# A Nanobody at the Helical Face of a DUF4298 Protein

The starting design was a 124-residue nanobody set against a largely helical surface of a bacterial DUF4298 domain-containing protein. All structures and binding effects described here were predicted by computation, and none was measured in a laboratory.

Target: MKATLTIEEFPIIRDALKREMALLEAKLQLIKEEVNGFEKRFNMSSSKFIQDFEQGILGDDQAFFEWWGLVRGAIKLEEKMSKIKAVLSS

Starting nanobody: EVQLVESGGGLVRAGGSLRLSCAASLRVFSFLIKYLGWFRQDPGKEREFVAAISANDGSTSYPDSVKGRFTISKDNARNAVYLQMNNLKPEDTAVYYCAVNLEYSIAEEDFSYWGQGTQVTVSS

Numbering runs sequentially along each chain rather than by an antibody scheme, and residues belong to the nanobody unless assigned to the target.

In the first binding loop, CDR1, Phe31 lay against the target's Lys32, Val71, Ala74, Ile75 and Glu78. Its backbone and Ser30 both hydrogen-bonded to that glutamate. Leu32 rested on target Ser46, and Lys34 formed a salt bridge with target Glu39. In CDR3, Leu102 touched target Ser47, while Glu103 and Tyr104 hydrogen-bonded to target Ser45 and Glu39, respectively. The backbone of framework Ala77 bonded to target Lys85. This design served as the current lead until displaced.

## CDR1 and the target helices

The first mutant combined phenylalanine 31 to histidine, leucine 102 to aspartate and tyrosine 104 to glutamate, and was inferior by the score. It could not be placed reliably on the target. Two nonpolar contacts had been made polar, and Glu104 may have been repelled by target Glu39.

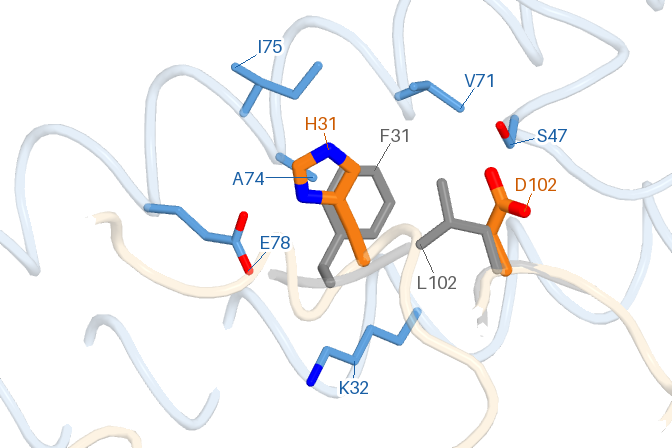
His31 and Asp102 overlaid on the earlier pose near target Ser47, Val71 and Glu78, with old side chains gray, new ones orange and target residues blue. Here and below, any dashes link polar atoms that lie close in one sampled model; some don't hold up in repeat predictions, and the text doesn't count them.

Serine 30 to aspartate with phenylalanine 31 to glycine was predicted to be damaging. No dependable pose emerged. Glycine removed the ring that lay between the helices, and aspartate brought negative charge toward target Glu78; either could have been responsible.

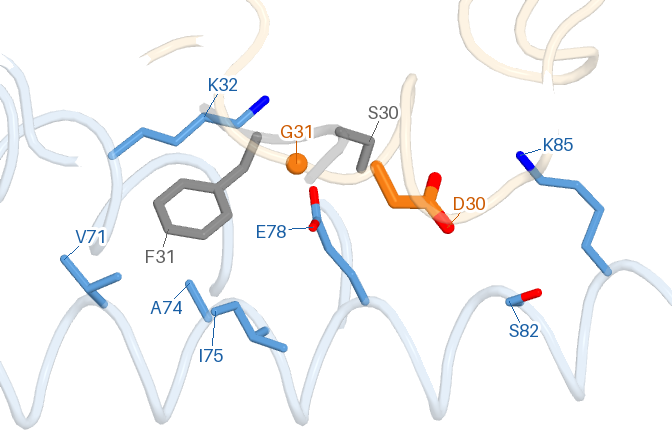
Asp30 and Gly31 overlaid on the earlier pose near target Ile75 and Glu78.

Phenylalanine 29 to leucine plus leucine 32 to aspartate made binding less likely, by the model, and left the pose uncertain. Phe29 had only grazed target Glu78, so suspicion fell on the charge replacing Leu32 against target Ser46.

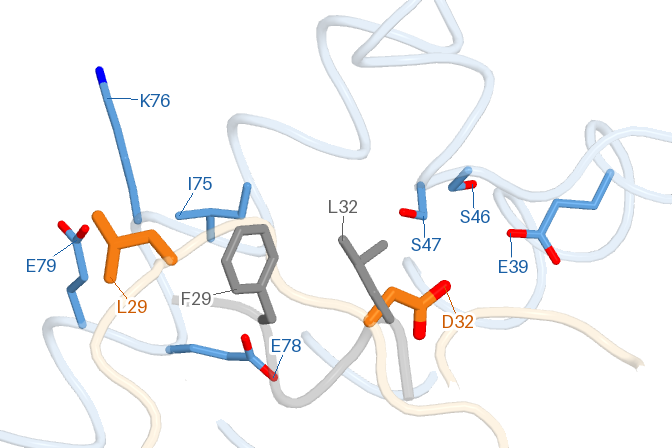
Leu29 and Asp32 overlaid on the earlier pose near target Ser46 and Glu78.

Phenylalanine 31 to lysine, made alone, was also inferior by the score. The complex lost its defined arrangement, suggesting that a positive charge suited neither the nonpolar patch nor the neighboring target Lys32.

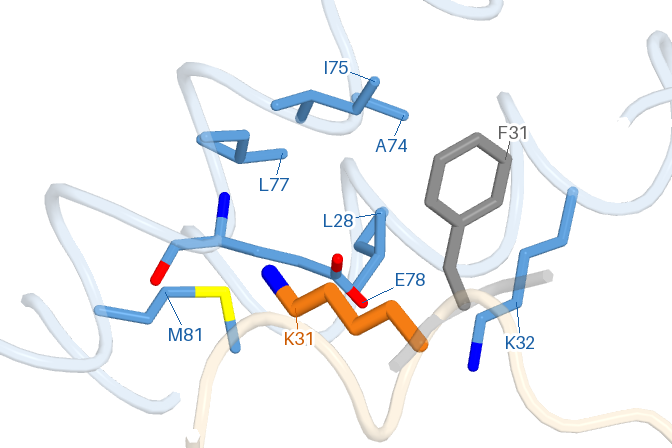
Lys31 overlaid on the earlier pose near target Lys32, Ala74 and Glu78.

## CDR3 and the residues around position 31

Asparagine 101 to serine was predicted to be advantageous and entered the current lead. Neither residue touched the target consistently. Phe31 exchanged its contact with target Ile75 for one with Val35, hinting at an indirect adjustment, but the contacts did not explain the gain.

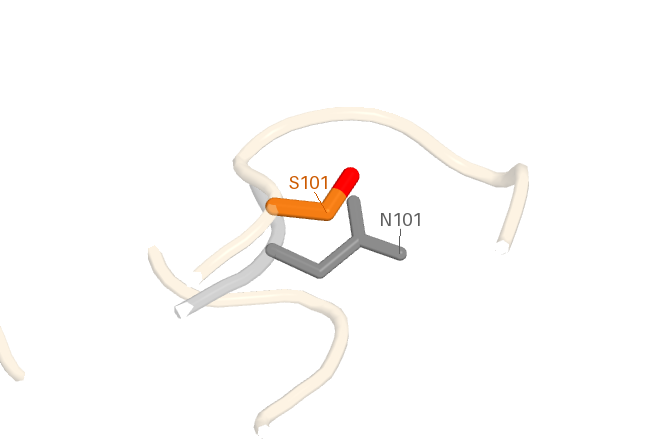
The substitution of asparagine 101 to serine, with no target residue near enough to draw.

Leucine 26 to isoleucine, arginine 27 to lysine and phenylalanine 29 to arginine together left the score about level and were not retained. All three original residues had been marginal contacts. Ile26 now met target Ser82, and Lys27 had no steady partner. Arg29 lay on target Ile75 but approached the like charge of target Arg72, perhaps offsetting any benefit.

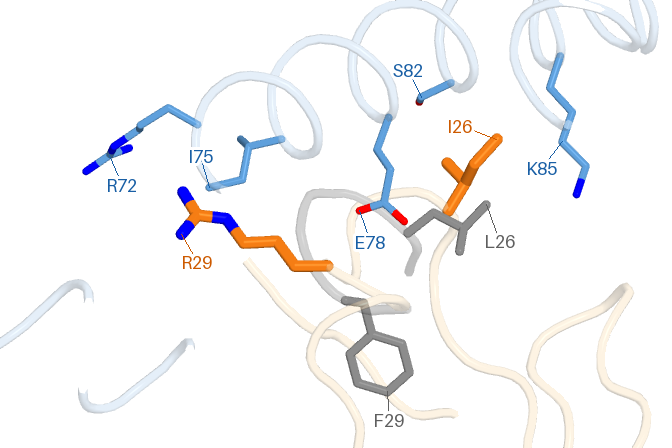
Ile26 and Arg29 with target Arg72, Ile75 and Ser82.

A mutant carrying phenylalanine 31 to alanine, glutamate 103 to leucine and tyrosine 104 to asparagine was far less likely to bind, by the model. It found no convincing placement, plausibly because both loops were disturbed at once. The side chains that had packed on the helices and bonded to target Ser45 and Glu39 were all replaced.

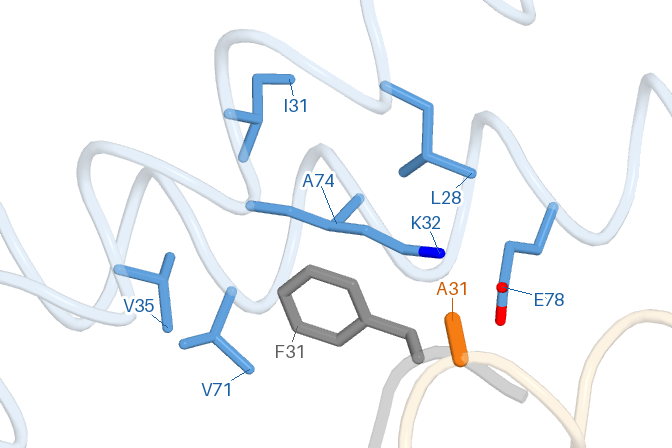
Ala31 overlaid on the earlier pose near target Leu28, Val35 and Val71.

Leucine 32 to phenylalanine was predicted to be tolerated, without displacing the current lead. The ring pressed on target Ser46, Ser47 and Val71, which leucine had only brushed, and reached Ile75. Tyr104 meanwhile lost contact with target Ser45, and the broader packing brought no net gain.

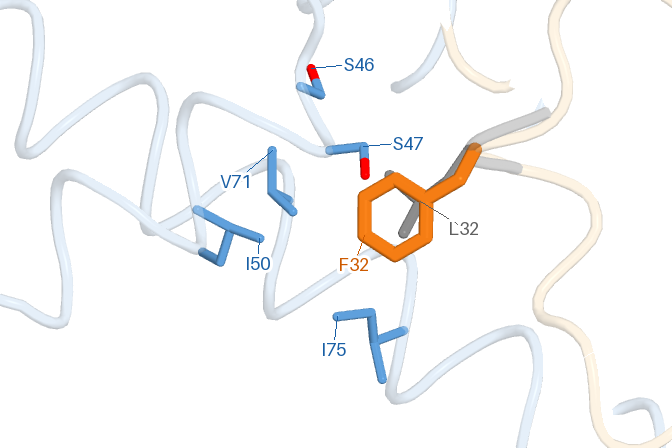
Phe32 with target Ser46, Ser47, Val71 and Ile75.

Valine 28 to alanine, serine 30 to alanine and leucine 102 to isoleucine proved inferior by the score as a group, with no trustworthy pose. Val28 had lacked a steady partner, but the other changes removed a hydroxyl near target Glu78 and reshaped the contact with target Ser47. Their effects could not be separated.

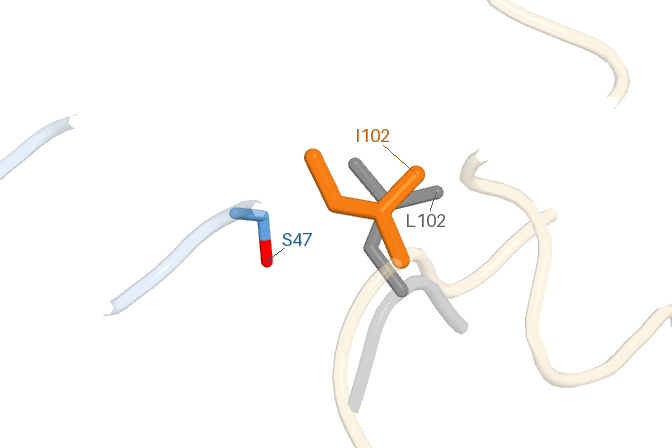
Ile102 with target Ser47.

## The interface rim and CDR2

Serine 30 to threonine made no appreciable difference to predicted binding and was set aside. Threonine kept the hydroxyl, and both its side chain and its backbone bonded to target Glu78.

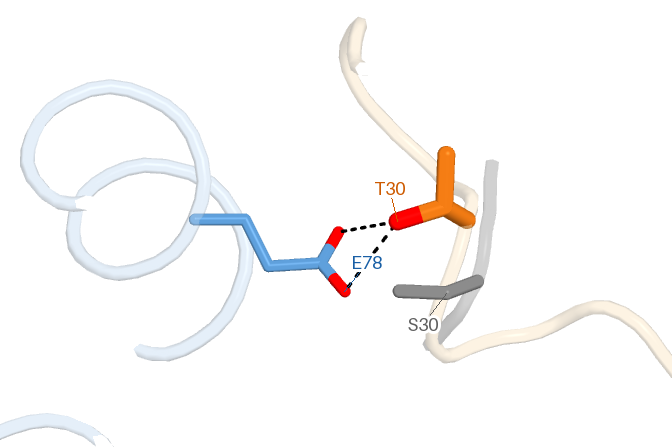
Thr30 with target Glu78.

In CDR2, glycine 58 to aspartate was predicted to be neutral, and the current lead stood. Neither residue engaged the target steadily.

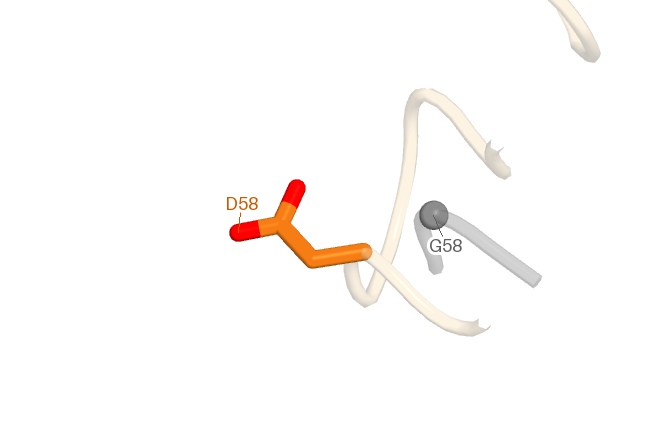
The substitution of glycine 58 to aspartate, with no target residue within drawing range.

By the model, valine 28 to phenylalanine left binding about as likely as before, and it was not kept. The larger side chain merely skimmed target Glu78, apparently burying little extra surface.

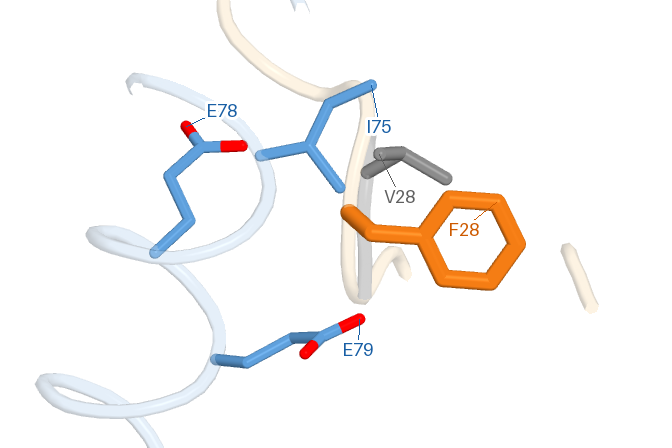
Phe28 with target Ile75, Glu78 and Glu79.

## The serine patch and the helical groove

Serine 30 to proline, glutamate 103 to leucine and tyrosine 104 to phenylalanine were together predicted to be severely damaging. The pose became uncertain. These substitutions removed the groups that had hydrogen-bonded to target Glu78, Ser45 and Glu39, and proline may also have strained CDR1.

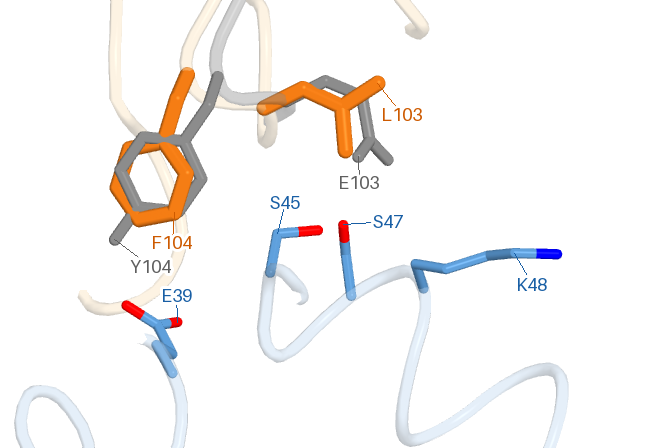
Leu103 and Phe104 with target Glu39, Ser45 and Ser47.

Phenylalanine 31 to tryptophan was inferior by the score. The indole kept most of the packing and hydrogen-bonded to target Glu78, but the backbone bond to that residue and the contact with target Leu28 disappeared. Tyr104 also stopped packing against target Glu39, so the bulkier ring may have shifted the nanobody.

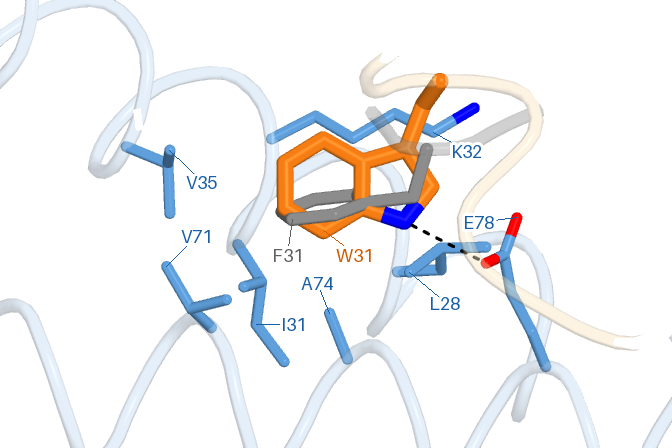
Trp31 with target Leu28, Val35, Val71 and Glu78.

Leucine 102 to threonine was predicted to be tolerated but was not adopted. A hydrogen bond replaced the packing on target Ser47, and Leu32 settled onto target Ser46, an apparently even exchange.

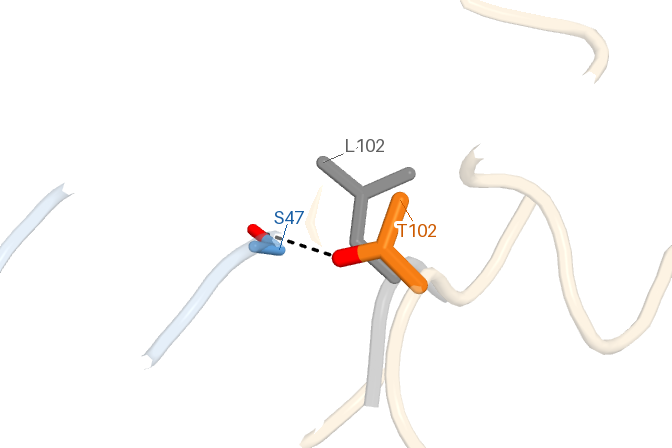
Thr102 with target Ser47.

Phenylalanine 29 to asparagine with leucine 102 to glutamate was superior by the score and became the current lead. Asn29 stayed peripheral, grazing target Ile75 and Glu78, while Leu32 closed on target Ser46. Unlike leucine or threonine, Glu102 both packed against target Ser47 and hydrogen-bonded to it. That may explain the gain, although neither substitution was tested alone.

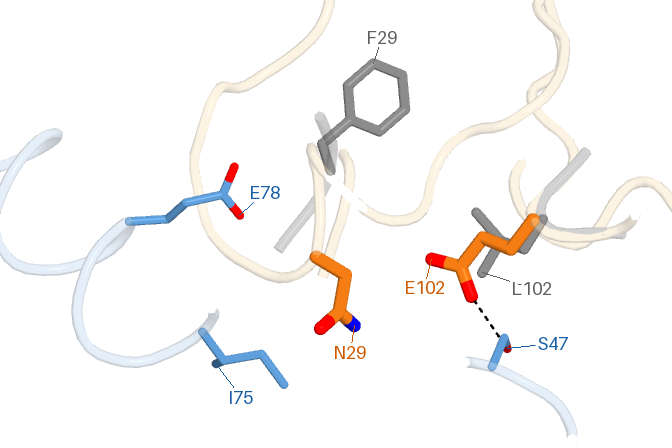
Asn29 and Glu102 with target Ser47, Ile75 and Glu78.

Phenylalanine 31 to isoleucine paired with leucine 32 to lysine made binding much less likely, by the model. No reliable pose remained. The pair reshaped the contact with the helices and put a charge where leucine had lain on target Ser46.

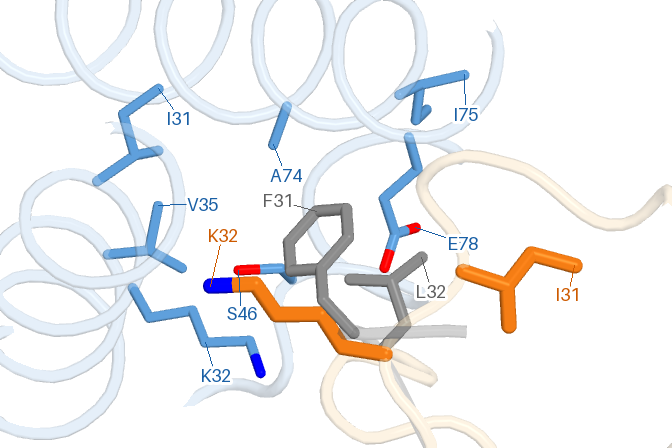
Binder Ile31 and Lys32 overlaid on the earlier pose near target Val35, Ser46 and Ala74.

On its own, phenylalanine 31 to isoleucine was predicted to be advantageous and joined the current lead, implicating the lysine in the preceding loss. Ile31 gave up target Val71 and Ile75, gained Val35, and preserved the backbone bond to Glu78. The smaller side chain seemed to let CDR1 resettle: the Asn29 backbone bonded to target Lys32, and Arg27 packed on target Glu78. The apparent costs were the approach of Arg27 to the like-charged target Lys32 and the loss of a backbone bond from Ser30 to target Glu78.

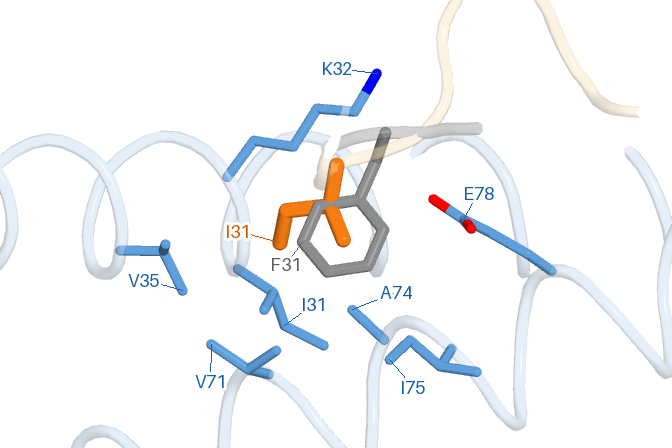
Binder Ile31 with target Lys32, Val35, Ala74 and Glu78.

Serine 30 to alanine, serine 54 to asparagine and glycine 58 to aspartate gave a mutant that was superior by the score and became the current lead. Ala30 surrendered the hydrogen bond to target Glu78 and only brushed that residue and target Lys32. Neither CDR2 position held a steady contact before or after, so the contacts left the improvement unexplained.

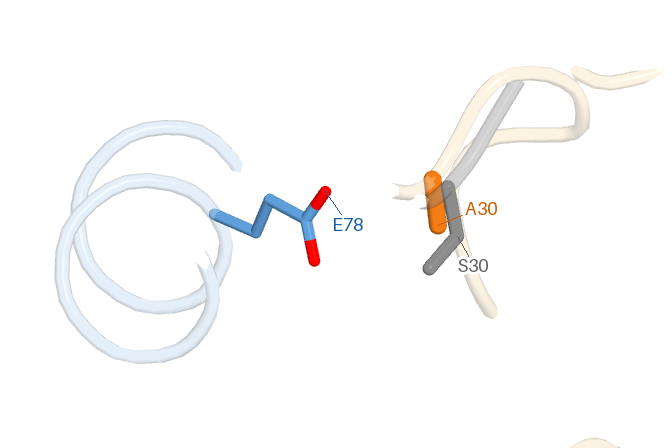
Ala30 with target Glu78.

## The assembled interface

That last mutant was the best overall, with a confidently modelled interface, and was far superior to the start by the score. It carried Asn29, Ala30, Ile31, Asn54, Asp58, Ser101 and Glu102. Its unchanged Arg27 now formed a salt bridge with target Glu25 and packed on target Glu78 and Met81.

Final nanobody: EVQLVESGGGLVRAGGSLRLSCAASLRVNAILIKYLGWFRQDPGKEREFVAAINANDDSTSYPDSVKGRFTISKDNARNAVYLQMNNLKPEDTAVYYCAVSEEYSIAEEDFSYWGQGTQVTVSS

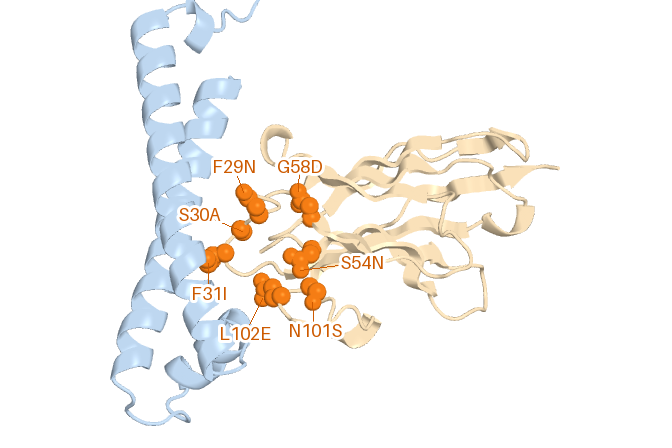
The final complex, with the target pale blue, the nanobody pale orange and the substituted side chains as orange spheres.

At position 31, the predictions favored a medium-sized hydrophobic side chain against target Lys32, Val35 and Ala74, with its backbone bonded to target Glu78. Isoleucine outperformed phenylalanine, whereas lysine and tryptophan fell short of it. Position 32 accepted leucine or phenylalanine beside target Ser46, and both mutants with a charge there fared poorly. The hydroxyl at position 30 was dispensable in the final setting.

In CDR3, the favored design paired Glu102 with target Ser47, Glu103 with target Ser45 and Tyr104 with target Glu39. Every mutant lacking Tyr104 was inferior by the score, though each carried other changes. The Lys34 salt bridge and Ala77 backbone bond persisted untested. Overall, the predictions favored keeping these polar partners around a compact nonpolar center, and avoiding charge at positions 31 and 32 or excess bulk at 31.